# Substitutions in an antibody Fv against a Spartinivicinus STAS domain-containing protein

Target, a STAS domain-containing protein from Spartinivicinus: MEAAGSHSGEVDVMTIMTTVTNDEVIIHLGKTFKSCDVAAFVEAYCKHSSSKRLIINLEKTEYISSSALGLFINLKNHLSGGPLRFINGSDFIKKLFSPTGLDERYFIEYAASA

Starting Fv, numbered sequentially along each chain: VH: QVQLVQSGAEVKKPGSSVKVSCKASGYSFGHYALHWVRQAPGQGLEWIGYIISAYDVIEYNQNFKDKATITADESTNTAYMELSSLRSEDTAFYFCARTGPSLKYWGQGTTVTVSS VL: DIQLTQSPSSLSASVGDRVTMSCKSSQSLMRWDKNKSPLAWYQQKPGKAPKLLIYWANKLESGVPSRFSGSGSGTDFTLTISSLQPEDIATYYCHQNYQGSTFGGGTKLEIK

The two are predicted to dock like this:
Amino acid sequence: MEAAGSHSGEVDVMTIMTTVTNDEVIIHLGKTFKSCDVAAFVEAYCKHSSSKRLIINLEKTEYISSSALGLFINLKNHLSGGPLRFINGSDFIKKLFSPTGLDERYFIEYAASA
Amino acid sequence: QVQLVQSGAEVKKPGSSVKVSCKASGYSFGHYALHWVRQAPGQGLEWIGYIISAYDVIEYNQNFKDKATITADESTNTAYMELSSLRSEDTAFYFCARTGPSLKYWGQGTTVTVSS
Amino acid sequence: DIQLTQSPSSLSASVGDRVTMSCKSSQSLMRWDKNKSPLAWYQQKPGKAPKLLIYWANKLESGVPSRFSGSGSGTDFTLTISSLQPEDIATYYCHQNYQGSTFGGGTKLEIK
């Protein structure tokens, strides 16, 4: 991953934070996840061994665009190490994932309410 | 409140096609997955595919990807399933069903009969 | 593809009996949350659409009698009717929506 430099007119790339352990790669999404963030997300997960579990941390995420959600839904065709997993989803994320059936197709854990 | 109302029974000849409709009401149509399931006489349930029209997502059972075409019209809150190159083994009851949770809401079913 | 194998294919029992039936998945349905497997159970009576009974392996759907319960995780799942009633005559299907969507072959339940 690479933050955009001082080049005007070049692609601005948001830094996607990752946490890597022996068994896992955790990608931490920001407050929003839109179609413009998908390339950086794909690059982040492609850097790591398919033998590690790939986990998406939604702790800070309050919005996912429709186009980005559609890309998530189709992402499983590119994973070789197992299903895409989500953690720390808010009630907002629950209201997005439940109607689509994504909570049955992906492992998703919601944040404790209190 | 949530209702799924399907089009009426169809009798078709082998080699033709059929398009079954499923009109939805009582919810935000495009944001829920809507599935198609068939059941041949005396047999079990067989999943065909689903659509989530607001997100342009369609997934098919591999066995049906050359047989079925699933579409939706958000302006009329109606999903469609078209079966092509009909054969006698396509004779079945066809259901639409909506998620939330699992397949909670079902249409009444549409009989498609394929006979020469 | 995930295959679901139900057993037995048919079952006869008396009113008041405890009835169990099995659904086995060819692949684990959940590895992250041991308490949450995306497996559902449906009841279907002749000429009717299936009716959802249980979702997430063990959660009872609203309006379903409490004599129905689900258990299991991973690959092995069970539907239990604690005290069989005459209206429970039906075919029962398990269903997964984790990868594609698959129904089991069904268990036909009859009253002796």

All structures and binding outcomes here were computed, and none was tested by experiment.

## 1. Light-chain position 38

With light-chain P to Q at position 38, predicted affinity for the target fell sharply. In CDR-L1, P38 had rested against target E104, whereas the variant could not be placed reliably on the target. Proline restricts the backbone, so it may have helped hold the loop in shape.

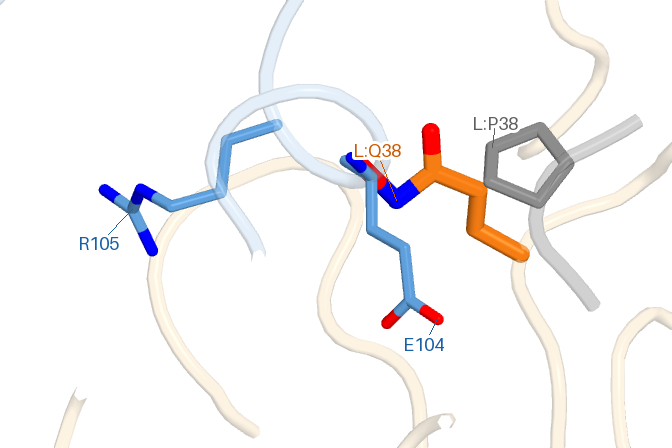
Light-chain P to Q at position 38 near target E104 and R105, with the old side chain gray, the new one orange and target residues blue. Throughout, dashed lines are the polar contacts of just the one model drawn; the text counts only contacts that most of the models share.

## 2. Heavy-chain 52, light-chain 32 and 98

Heavy-chain I to Q at position 52, with light-chain W to K at 32 and Y to R at 98, greatly weakened predicted binding. I52 had packed against target T100, W32 against target I55, R85 and F107, and Y98 against target R105. No dependable binding arrangement emerged. Losing so much nonpolar surface may have been responsible, but no single substitution could be blamed.

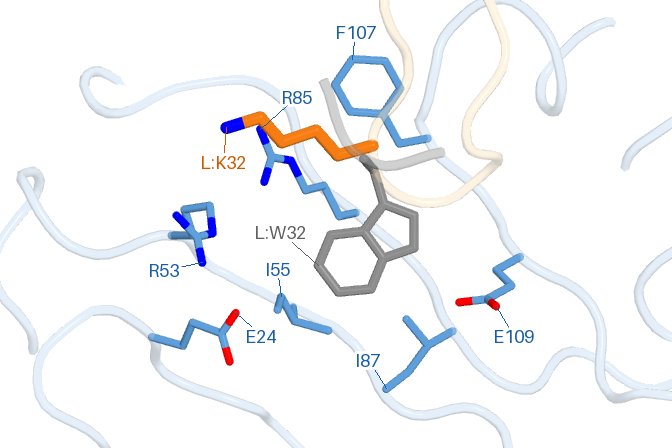
Light-chain W to K at position 32, with the variant laid onto the earlier pose near target R53, I55, R85 and F107.

## 3. Heavy-chain position 32

Heavy-chain Y to W at position 32 probably impaired binding, according to the prediction. Y32 in CDR-H1 had lain against target P99, a common pairing of aromatic ring and proline. The variant's placement was uncertain, perhaps because the larger indole fitted poorly.

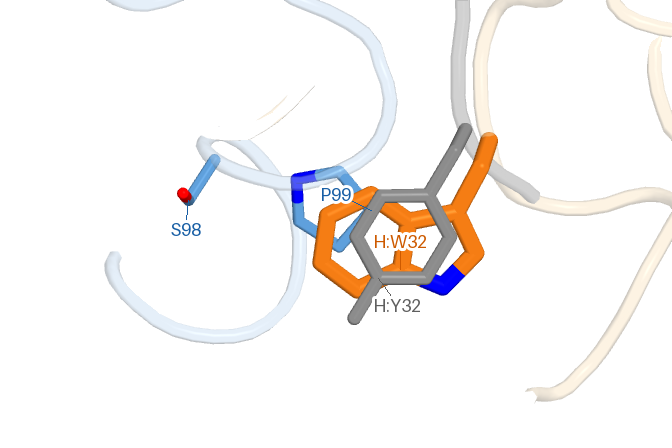
Heavy-chain Y to W at position 32 beside target S98 and P99.

## 4. Light-chain position 98

Once light-chain Y to R at position 98 was considered alone, binding was expected to stay about level with the parent sequence. This CDR-L3 residue traded packing against target R105 for hydrogen bonds from its backbone to target K76 and from its side chain to the target E104 backbone. Light-chain R31 also bonded to the backbone of target D103 and I108. The arginine alone therefore seemed unlikely to explain step 2. The parent sequence was kept.

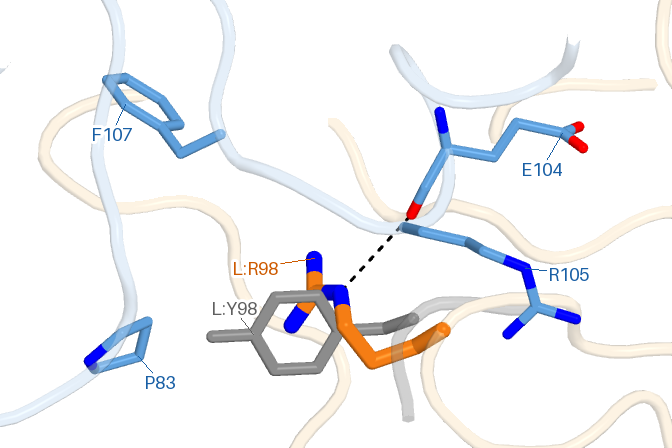
Light-chain Y to R at position 98 near target E104, R105 and F107.

## 5. Light-chain position 31

With light-chain R to N at position 31, predicted affinity rose, and the variant became the parent sequence. R31 in CDR-L1 had made no consistent contact, and N31 only grazed target P83. Elsewhere, heavy-chain Y50 stopped packing against target R105, light-chain G100 lost its bond to that residue, and light-chain W32 left target I55. These contacts did not explain the gain, though removing a positive charge near target R85 may have helped.

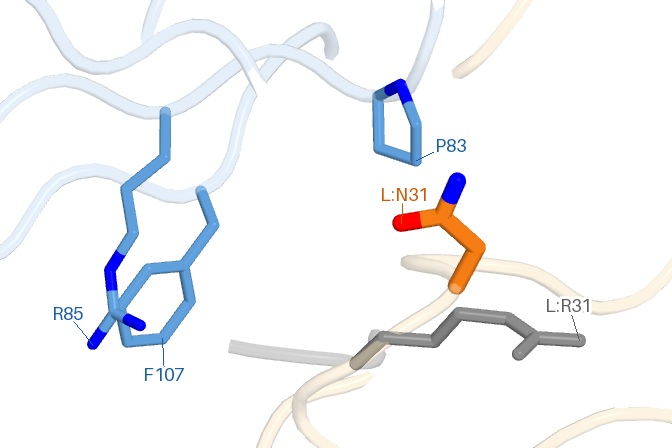
Light-chain R to N at position 31 near target P83, R85 and F107.

## 6. Heavy-chain position 55

Heavy-chain Y to K at position 55 weakened predicted binding. Y55 in CDR-H2 had covered target S66, L69, I73 and T100. K55 hydrogen-bonded to S66 through its backbone and packed against target L69 and L96, but gave up I73 and T100. A narrow, charged side chain probably suited this largely nonpolar helical patch less well than a broad ring.

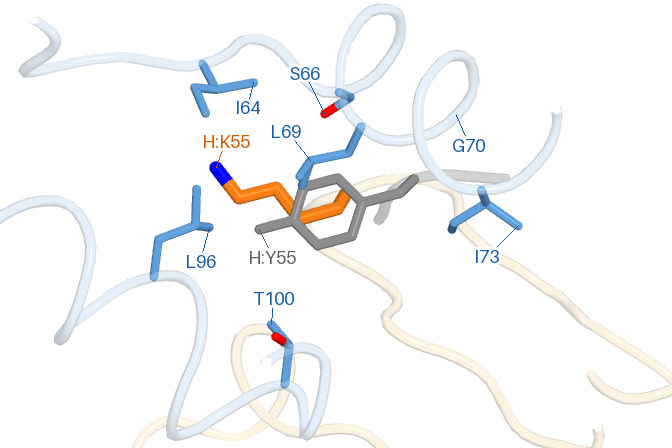
Heavy-chain Y to K at position 55 among target S66, L69, I73, L96 and T100.

## 7. Heavy-chain 31 and 99, light-chain 100

Heavy-chain H to K at position 31 and T to H at 99, with light-chain G to Q at 100, probably improved binding as modelled. All three entered the parent sequence. In CDR-H3, T99 had hydrogen-bonded to the backbone of target P99. H99 bonded to the target S98 backbone instead and packed against target P99, G101 and E104, while heavy-chain S102 gained a backbone bond to E104.

Heavy-chain position 31 stayed at the fringe of target P99 and T100, and light-chain Q100 just reached target R105. Histidine's ability to both pack and hydrogen-bond made it a plausible contributor, but it was never tried alone.

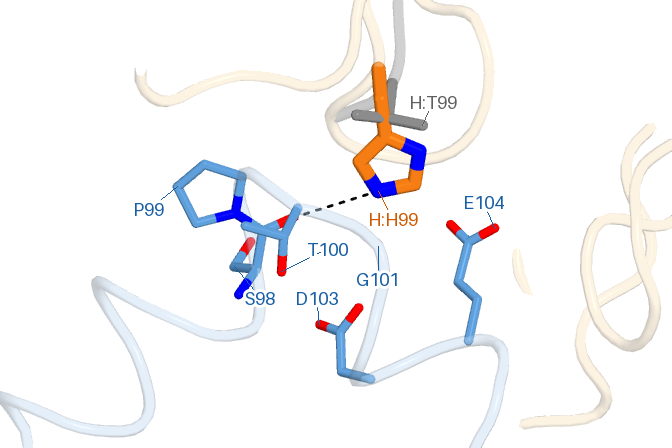
Heavy-chain T to H at position 99 beside target S98, P99, G101 and E104.

## 8. Heavy-chain 31 and 55, light-chain 38

Once heavy-chain K to S at position 31, heavy-chain Y to L at 55 and light-chain P to N at 38 were combined, binding was expected to drop far below that of the parent sequence. S31 remained peripheral. L55 kept target S66 and L69 but lost L96 and T100. N38 still packed against target E104 and added a bond to its backbone, while light-chain N97 lost its bond to E104. Reduced coverage and loss of the proline could each have contributed.

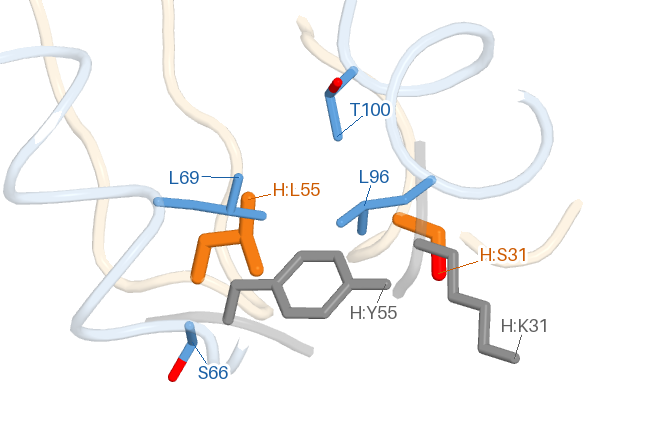
Heavy-chain Y to L at position 55 and K to S at 31, with target S66, L69, L96 and T100.

## 9. Heavy-chain 32 and 102, light-chain 38

With heavy-chain Y to F at position 32, heavy-chain S to K at 102 and light-chain P to Y at 38, predicted affinity fell. F32 preserved the packing against target P99. K102 replaced a backbone bond to target E104 with packing and a salt bridge, and Y38 reached target F107 as well as E104. Light-chain N97 again lost its bond to E104, so the larger side chains may have disturbed the arrangement around that glutamate.

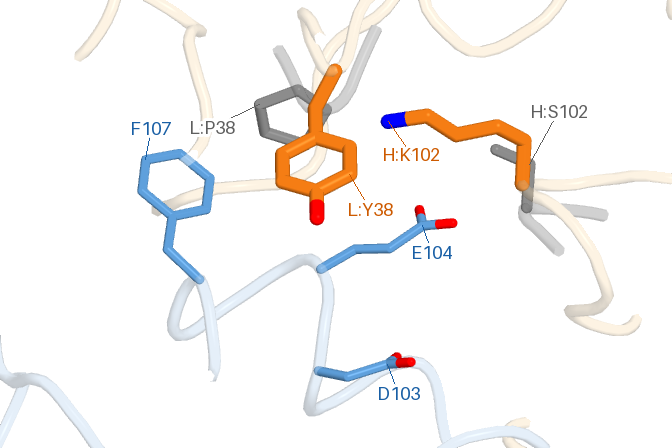
Light-chain P to Y at position 38 and heavy-chain S to K at 102, near target D103, E104 and F107.

## 10. Heavy-chain 52, 55 and 59

Heavy-chain I to L at position 52, Y to F at 55 and E to L at 59 together weakened predicted binding. L52 and F55 kept their predecessors' packing partners, although heavy-chain A33 came away from target T100. L59 could not form the salt bridge that E59 had made with target R105, and only brushed that residue and target N74. The missing charge pair was the likeliest cause, though it was not isolated.

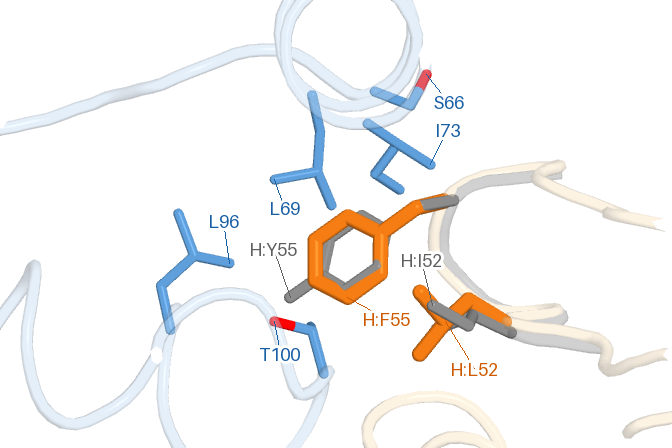
Heavy-chain Y to F at position 55 and I to L at 52, beside target S66, L69, I73, L96 and T100.

## 11. Heavy-chain 101 and 102, light-chain 32

Heavy-chain P to S at position 101 and S to G at 102, with light-chain W to S at 32, probably made little difference to modelled binding and were not retained. Position 101 stayed marginal, and G102 kept the backbone bond to target E104, which needed no side chain. S32 largely gave up the tryptophan's packing against target F107. New contacts from heavy-chain Y50 and light-chain Q100 to target R105 may have compensated.

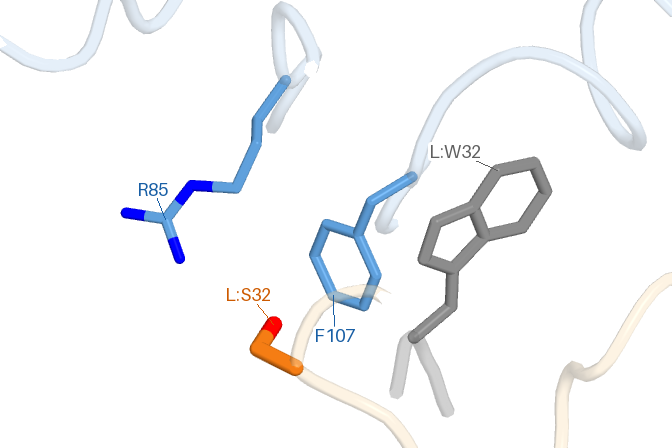
Light-chain W to S at position 32, with the old binder laid onto the new pose near target R85 and F107.

## 12. Light-chain position 98

Once light-chain Y to M at position 98 was considered, binding was expected to stay about level with the parent sequence, which was kept. Y98 had packed against target R105 and bonded through its backbone to target K76, whereas M98 made only glancing contact with target E104 and R105. Together with step 4, this suggested that the ring was dispensable.

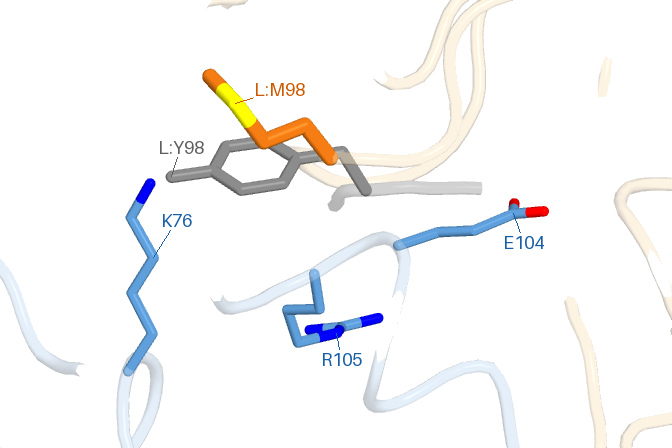
Light-chain Y to M at position 98 near target K76, E104 and R105.

## 13. Heavy-chain position 50

With heavy-chain Y to Q at position 50, predicted affinity rose, and the variant became the parent sequence. Y50 in CDR-H2 had hydrogen-bonded to target R105, while Q50 merely skimmed target T100 and R105. However, heavy-chain E59 gained a bond to target N77, light-chain D33 packed against target F107, and light-chain Y98 exchanged its bond to target K76 for packing. The smaller side chain may have let the surrounding loops settle more favorably.

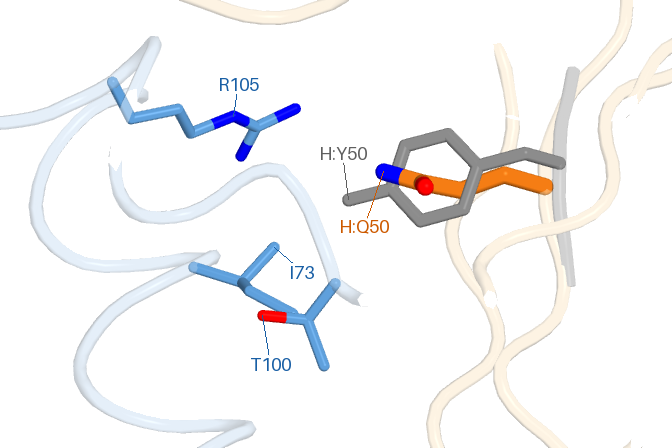
Heavy-chain Y to Q at position 50 near target I73, T100 and R105.

## 14. Heavy-chain 52, light-chain 56 and 98

Heavy-chain I to P at position 52, with light-chain W to L at 56 and Y to N at 98, greatly weakened predicted binding. P52 packed against target I73 instead of T100, and heavy-chain Y55 lost target L69, L96 and T100. In CDR-L2, L56 lost the tryptophan's contact with target E104. N98 left target K76 and bonded to the E104 backbone. The proline may have distorted CDR-H2, but the three effects could not be separated.

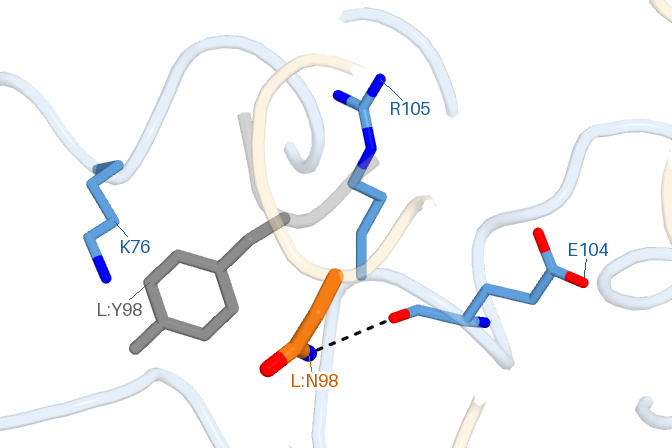
Light-chain Y to N at position 98 near target K76, E104 and R105.

## The resulting design and what the target favored

The best design came from step 13, with a confidently modelled interface and predicted binding far above that of the starting Fv. It carried heavy-chain K31, Q50 and H99 and light-chain N31 and Q100.

Final sequence: VH: QVQLVQSGAEVKKPGSSVKVSCKASGYSFGKYALHWVRQAPGQGLEWIGQIISAYDVIEYNQNFKDKATITADESTNTAYMELSSLRSEDTAFYFCARHGPSLKYWGQGTTVTVSS VL: DIQLTQSPSSLSASVGDRVTMSCKSSQSLMNWDKNKSPLAWYQQKPGKAPKLLIYWANKLESGVPSRFSGSGSGTDFTLTISSLQPEDIATYYCHQNYQQSTFGGGTKLEIK

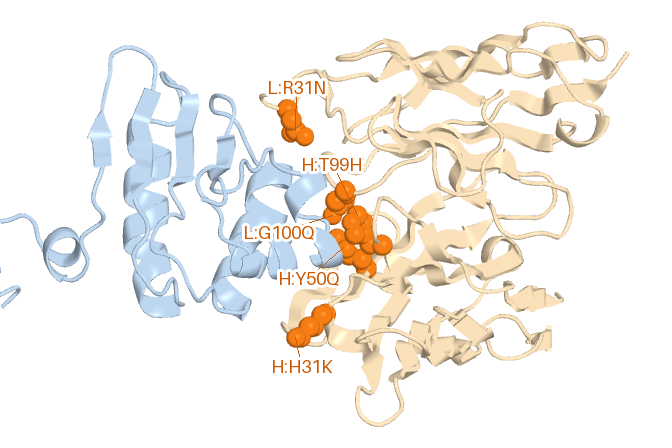
The final complex, with the target pale blue, the binder pale orange and side chains that differ from the start as orange spheres.

The predictions favored broad coverage of target S66, L69, I73, L96 and T100, supplied by an aromatic ring at heavy-chain 55 and branched nonpolar side chains at 52 and 57. Target P99 was held by heavy-chain Y32, the A33 backbone and H99. Target R105 was paired with an acidic residue at heavy-chain 59, while target E104 was enclosed by light-chain P38, W56 and hydrogen-bonding N97, along with heavy-chain H99 and the S102 backbone. Neutral amides were preferred over the original residues at light-chain 31 and heavy-chain 50, and light-chain 98 tolerated arginine or methionine.

The predictions argued against tryptophan at heavy-chain 32, lysine at heavy-chain 55 and replacing light-chain P38. Changes to heavy-chain I52 or E59 or light-chain W56 also fared poorly, though only in combinations. New hydrogen bonds or salt bridges did not reliably raise predicted affinity when existing contacts were lost alongside them.